# Reading a nanobody interface on a PqqD family protein

The target is a PqqD family protein from the bacterial division WOR-3, possibly a single domain of it. The binding site is mostly helical, with loops at its edges. Our binder is a 124-residue nanobody, numbered sequentially along the chain. All structures and binding effects here are computed, not measured.

Target: MENPLPQILAKDPRYKSEAYVFVHDALGYTWQRLEQRRHVTGRELLEGIKDLALKRYGQMAHAVLRSWGVRTTDDFGNLVFNLVDAGLLSKTEEDRIEDFHAVYDFDDAFVGSYDIGDSSRTE

Starting binder: QVQLQESGGGLVQAGGSLKLSCTASGLTYRINFAGWFRQIARKKREFVASIDWSDGSTNYLDSVKGRFIISRDDAKNTLYLQMNSLKPEDTAVYYCAALASPHIEVYENGKQYWGQGTQVTVSS

Co-folded model of the target and the binder:
Amino acid sequence: MENPLPQILAKDPRYKSEAYVFVHDALGYTWQRLEQRRHVTGRELLEGIKDLALKRYGQMAHAVLRSWGVRTTDDFGNLVFNLVDAGLLSKTEEDRIEDFHAVYDFDDAFVGSYDIGDSSRTE
Amino acid sequence: QVQLQESGGGLVQAGGSLKLSCTASGLTYRINFAGWFRQIARKKREFVASIDWSDGSTNYLDSVKGRFIISRDDAKNTLYLQMNSLKPEDTAVYYCAALASPHIEVYENGKQYWGQGTQVTVSS
């Protein structure tokens, strides 16, 4: 009945619903990995996003995120604050959208390692 | 065993065209997302194009947009990349990749599969 995602998508058409589901999953993933169970900061969330995307999608993570409209860490900030504005997430007064600005590059974060030791592969 | 097999690579003059194919066999799950990546010698692998199987939406690396067209044939589990107006900087090994899973739970990984690669060489 009250599913606020359609209203969010109508107001901000940059992102697919899958992006919001993923950010929500990543928040829970990150929260469970904290040494102390507390509010997840934007930086901690971005690290958890990187880890979860690699876990789920491997080197395809960049392509999957782009298909959702997510190209930069700034886009994750937009997703988070859209969820906050819709009442689906809470933030503290220390949480700022600027915490998501240009934190890492998706090619560096998600496209696989350089082929430094490709010598032994093969079998 | 799941295999992805690329074909259609080769040598072509700048301005020419090639069509790559990637056929999946041995899948136990439906493909839900697939794409093409390329690796230029001694550089990291980079995204080229993707297609979301659920709605057919596509995405492209900016430098290939308008020149490359990704498409699929669901009945054959086959992915294509039509490459037009090829440039020497498009020279690379091209890999197809697919995610195939019956569903993705919050904490479970999808299965990803990669082909062995096909060489595309664009001469000036």

Initially, the binder's Phe33 lies against target Met60, Ala63, Val64 and Ser67, and its Leu99 against target Tyr57 and Met60. In CDR2, Asp52, Asp55 and Ser57 surround target Lys16. Each variant is built on, and compared with, the baseline: the best design so far.

## CDR3 and the helical face

After Y107W/G110A, the binder is predicted to bind more tightly. Its Tyr107 only grazed target Lys55 and Arg56; in a shifted pose, Trp107 rests against target Glu18, Tyr57, Val64 and Trp68. Binder Ala110 brushes target Arg56, whose backbone gains a hydrogen bond from binder Gln112. The larger ring plausibly buries more nonpolar surface, though neither substitution is tested alone. This pair becomes the baseline.

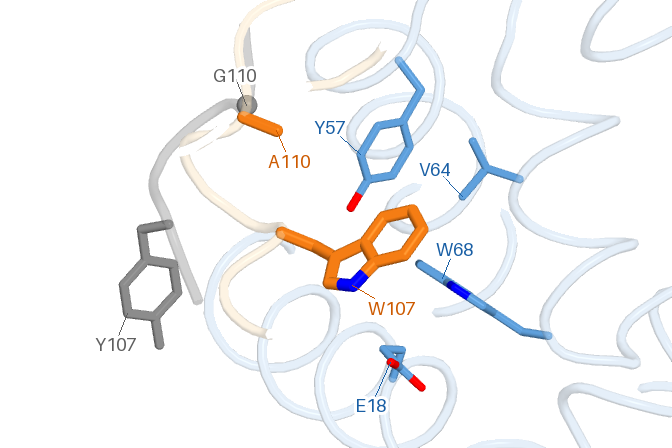
Y107W/G110A near target Glu18, Tyr57, Val64 and Trp68, with the old binder overlaid on the new pose, old side chains gray, new ones orange and target residues blue. Throughout, dashed lines are the polar contacts of just the one model drawn; the text goes by what most predictions agree on, which may be fewer bonds.

## The central patch and the CDR2 edge

According to the structural model, S57L/L99T sharply decreases binding. No reliable pose emerges. Leucine cannot reproduce the hydrogen bond from binder Ser57 to target Lys16, and threonine is shorter and more polar than the leucine covering target Tyr57 and Met60. Either could be responsible.

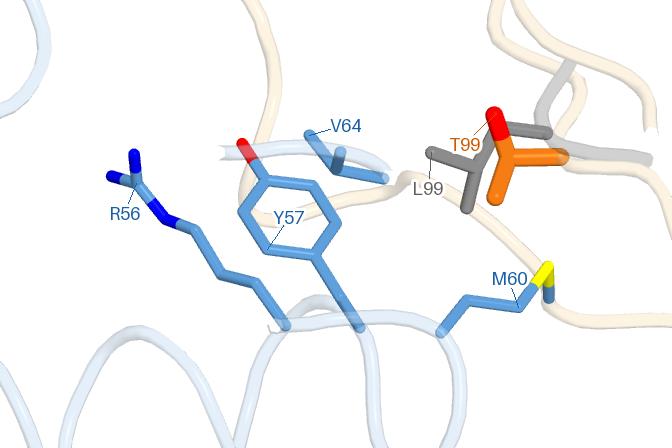
L99T beside target Arg56, Tyr57, Met60 and Val64.

F33A/D55N/N59Y appears highly detrimental to predicted binding, and the binder cannot be placed with confidence. The variant removes the ring lying on target Ala63, Val64 and Ser67, neutralizes a salt-bridge partner of target Lys16, and adds bulk beside target Arg66. We cannot separate these effects.

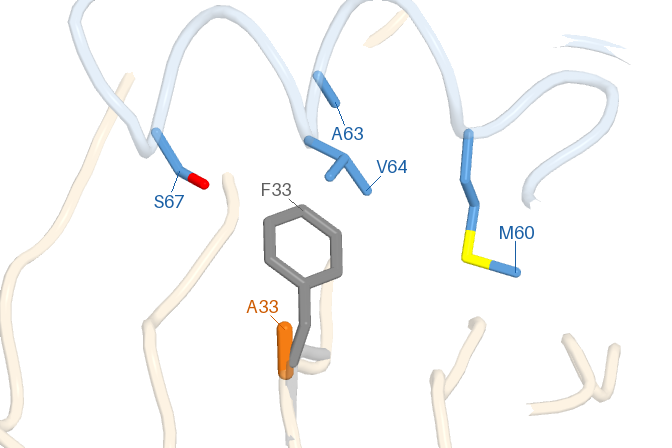
F33A, overlaid on the baseline pose, near target Met60, Ala63, Val64 and Ser67.

S57R is evaluated alone, and the prediction is strongly unfavorable. Binder Ser57 hydrogen-bonds to target Lys16, whereas arginine hardly reaches it. A long, positive side chain probably suits this spot poorly, since two binder aspartates are already holding a positive lysine there.

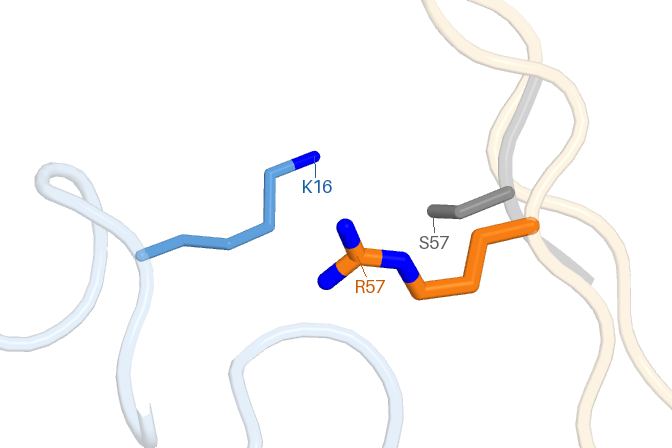
S57R next to target Lys16.

With F33H/L99V, the binder is expected to be far looser than the baseline. Its placement becomes uncertain. Histidine keeps a ring over target Ala63 and Val64 but makes it polar, while valine shortens the reach toward target Tyr57 and Met60. Both may weaken the nonpolar center.

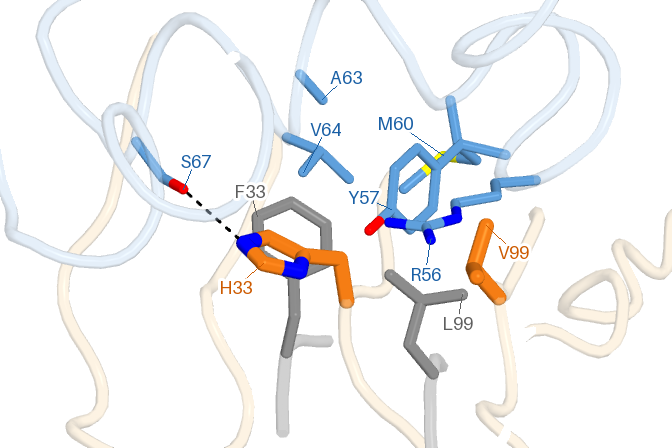
F33H/L99V facing target Tyr57, Met60, Ala63, Val64 and Ser67.

For F33K/L99I/E108R, predicted binding is greatly weakened, with no dependable pose. Lysine brings charge to the nonpolar patch that binder Phe33 covered, and isoleucine branches closer to the backbone than Leu99. Arg108 reverses a binder charge near target Asp25 and Arg56. Their individual effects are unresolved.

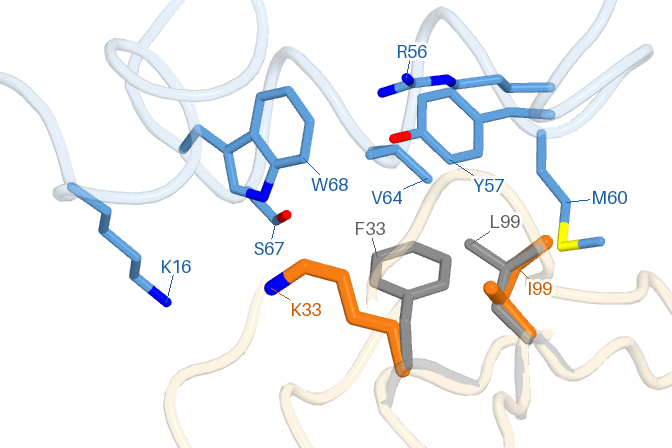
F33K/L99I, overlaid on the baseline pose, near target Tyr57, Met60, Val64, Ser67 and Trp68.

After S57K/A98H/L99K, the binder is predicted to bind much more loosely. The model finds no convincing arrangement. One new lysine would sit near target Lys16 and the other on target Tyr57 and Met60, while histidine enlarges a residue that just brushed Met60. Repulsion, buried charge and crowding are all possible causes.

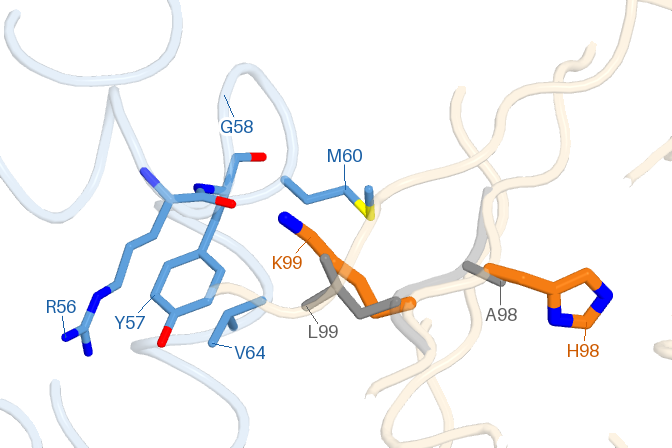
L99K and A98H, overlaid on the baseline pose, near target Tyr57, Gly58, Met60 and Val64.

## CDR3 around target Arg56

According to the model, A110D/Y113V greatly decreases binding. Binder Asp110 only skims target Arg56, as alanine did, and Val113 loses tyrosine's light touch on target Met60. Elsewhere, binder Trp107 leaves target Val64 and Trp68, and Gln112 moves its hydrogen bond from the backbone of target Arg56 to that of Gln59. The damage may therefore be indirect, through a repositioned loop.

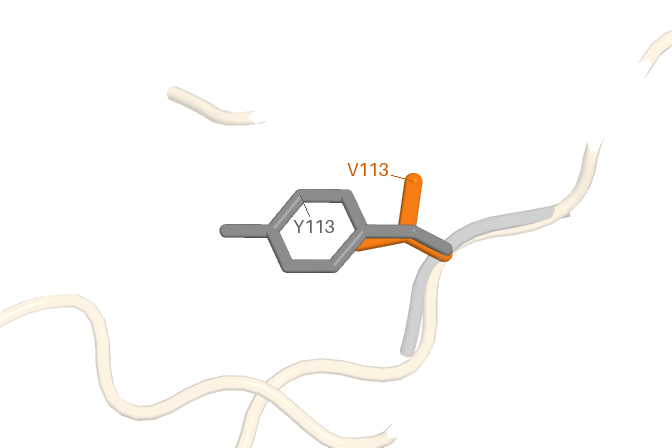
Y113V, with the old binder overlaid on the new pose and no target residue close enough to draw.

E108R by itself appears beneficial to predicted binding. Binder Glu108 sat near the like-charged target Asp25; arginine forms a salt bridge with it, although it now lies near the positive target Arg56. Relief of the acid–acid repulsion, the new bridge, or both could explain the gain. E108R joins the baseline.

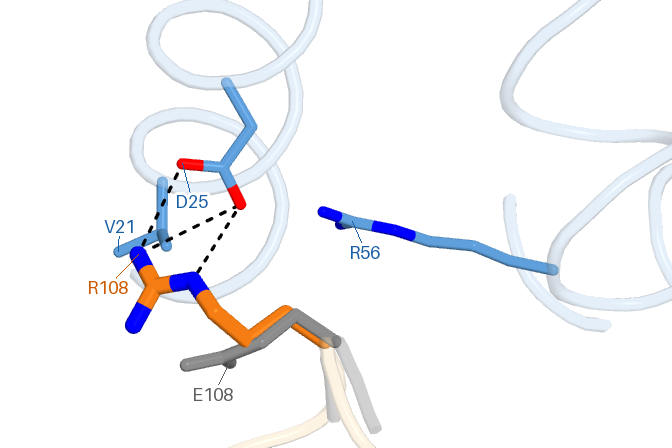
E108R among target Val21, Asp25 and Arg56.

N32L/Q112S is evaluated next, and the prediction is neutral. Binder position 32 has no persistent contact either way. Ser112 gives up glutamine's hydrogen bond to the target Arg56 backbone and most of its packing, while binder Trp107 gains a backbone hydrogen bond to target Tyr57, perhaps compensating. The baseline stays.

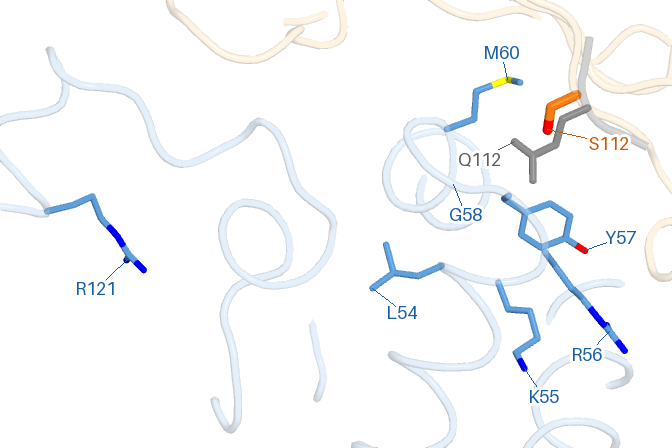
Q112S near target Arg56, Tyr57, Gly58 and Met60.

## Position 33 and the neighboring loops

With F33V/D55E/E105M, the binder is expected to be looser than the baseline. Its Val33 keeps target Val64 and Ser67 but loses Met60 and Ala63. Binder Glu55 preserves the salt bridge to target Lys16, though Ser57 loses its hydrogen bond, and position 105 stays marginal. Reduced coverage at 33 is a plausible cause.

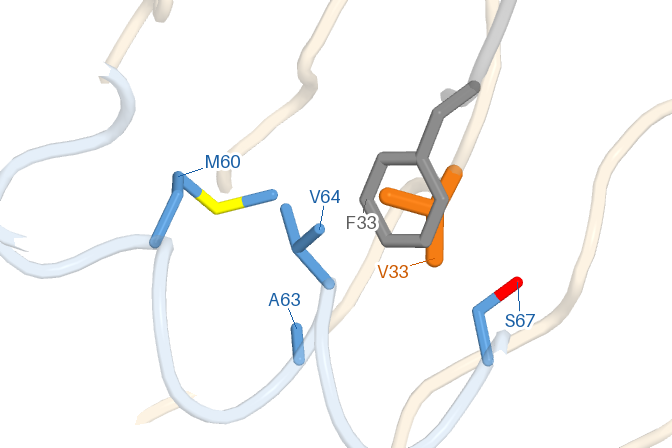
F33V facing target Met60, Ala63, Val64 and Ser67.

For N59T/L99R, predicted binding falls far below the baseline, and no trustworthy pose remains. Binder Asn59 had only slight contact with target Arg66 and Ser67. Suspicion thus falls on Arg99, which puts charge against target Tyr57 and Met60; every variant replacing Leu99 has lost its pose.

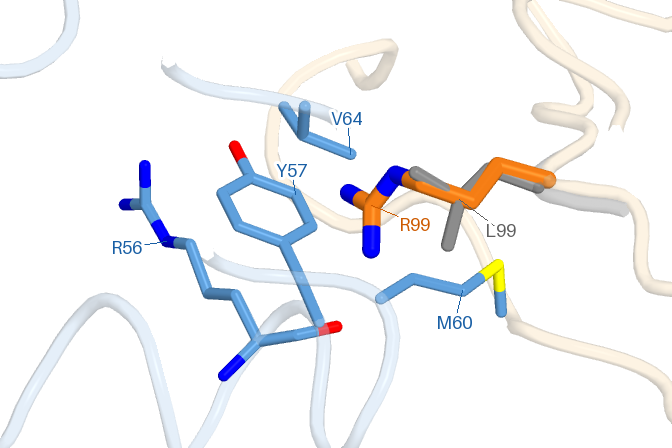
L99R, overlaid on the baseline pose, near target Arg56, Tyr57, Met60 and Val64.

After F33L/S101A/V106D, the binder is expected to bind as before. Its Leu33 loses target Met60 but still covers Ala63, Val64 and Ser67, while positions 101 and 106 stay clear of the target. This suggests that a sizable nonpolar side chain suffices at 33. The hydrogen bond from binder Ser57 also disappears, so it seems dispensable by itself. The baseline is retained.

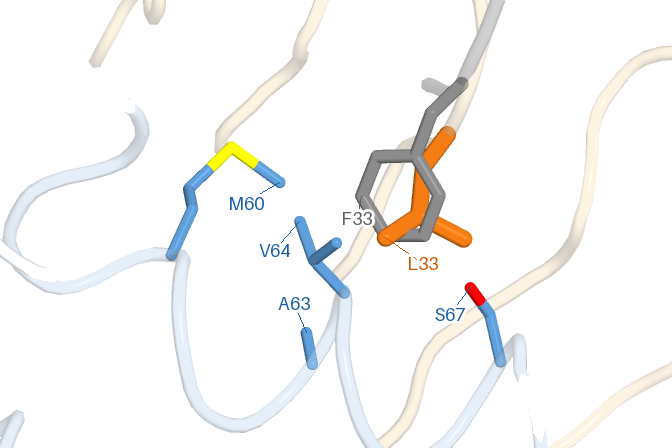
F33L facing target Met60, Ala63, Val64 and Ser67.

## Around target Tyr57 and Asp25

According to the structural model, P102K/E105D/A110V increases binding. Binder Lys102 and Asp105 make no lasting contact, but Val110 packs against target Tyr57, where alanine merely grazed Arg56. Binder Trp107 adds a backbone hydrogen bond to that tyrosine, and Asp62 forms a salt bridge with target Arg66. Closer packing around the tyrosine may help, although replacing proline could also reshape the loop. All three substitutions carry forward.

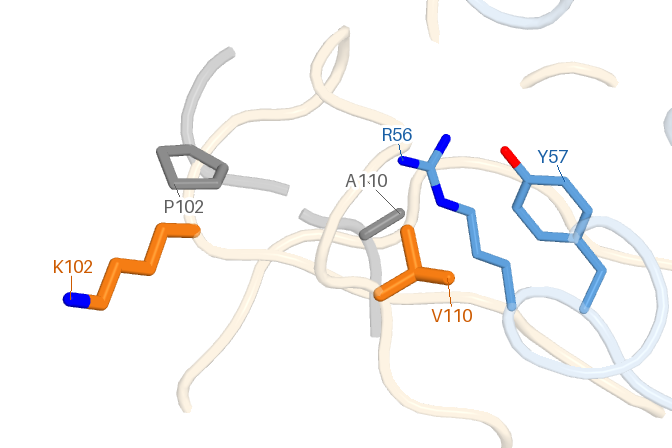
A110V and P102K, shown with target Arg56 and Tyr57.

F33V/W107Y/R108W appears detrimental to predicted binding. Binder Val33 loses target Ser67. Tyr107 reaches the same target residues as tryptophan but lacks the backbone hydrogen bond to Tyr57, and Trp108 touches target Arg56 without bridging to Asp25. Several modest losses may add up.

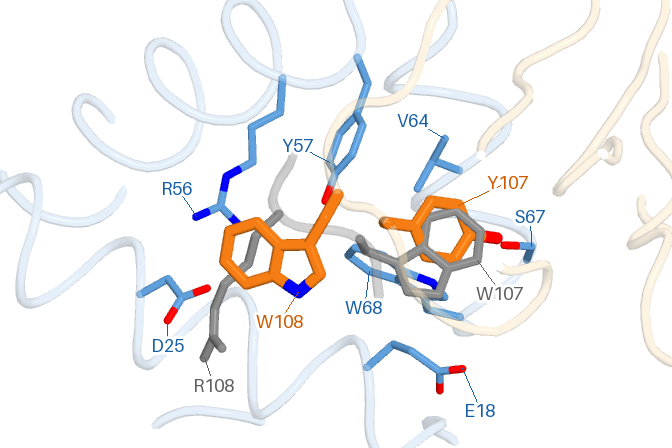
W107Y/R108W near target Glu18, Asp25, Arg56, Tyr57, Val64 and Trp68.

N32I/S54K/R108A is evaluated against the same baseline, and the prediction is favorable. Binder positions 32 and 54 have no stable contact before or after. Ala108 gives up the salt bridge to target Asp25 but also ends the like-charge encounter with target Arg56. The contacts do not fully explain the gain, but they suggest that shedding the original glutamate's charge mattered more than the bridge. These substitutions are kept.

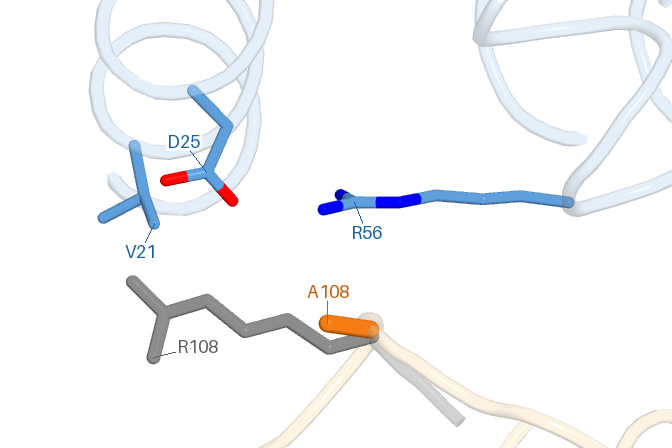
R108A among target Val21, Asp25 and Arg56.

## The whole interface

That variant is the best overall, with a confidently modelled interface and far better predicted binding than the start. Its net changes are N32I/S54K/P102K/E105D/Y107W/E108A/G110V.

Final binder: QVQLQESGGGLVQAGGSLKLSCTASGLTYRIIFAGWFRQIARKKREFVASIDWKDGSTNYLDSVKGRFIISRDDAKNTLYLQMNSLKPEDTAVYYCAALASKHIDVWANVKQYWGQGTQVTVSS

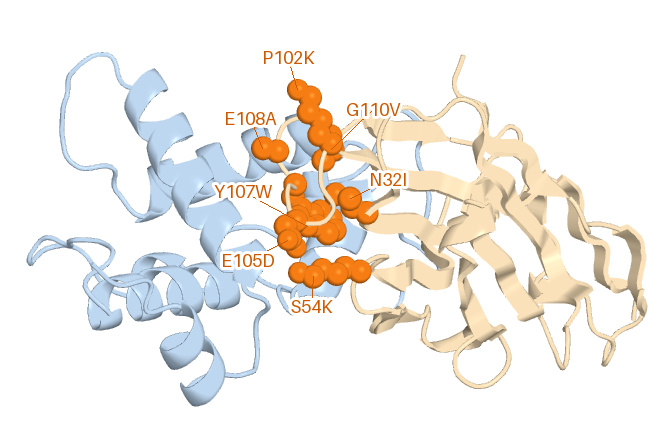
The final complex, with the target pale blue, the binder pale orange and side chains that differ from the start as orange spheres.

The predictions favor nonpolar coverage of target Tyr57, Met60, Ala63, Val64 and Trp68. On the binder, that means phenylalanine or leucine at 33, leucine at 99, a large aromatic at 107 (tryptophan in the best designs) and valine at 110, supported by framework Phe37, Phe47 and Trp114. Around target Lys16, they favor keeping the acids at binder positions 52 and 55 and the small serine at 57. Between target Asp25 and Arg56, binder position 108 needs no salt bridge, and a small neutral residue serves.

They disfavor a long, positive side chain at binder position 57 and an acid at 108. On evidence from combined substitutions only, they also argue against small or polar residues at 33, replacing Leu99, and pairing Asp110 with the loss of Tyr113.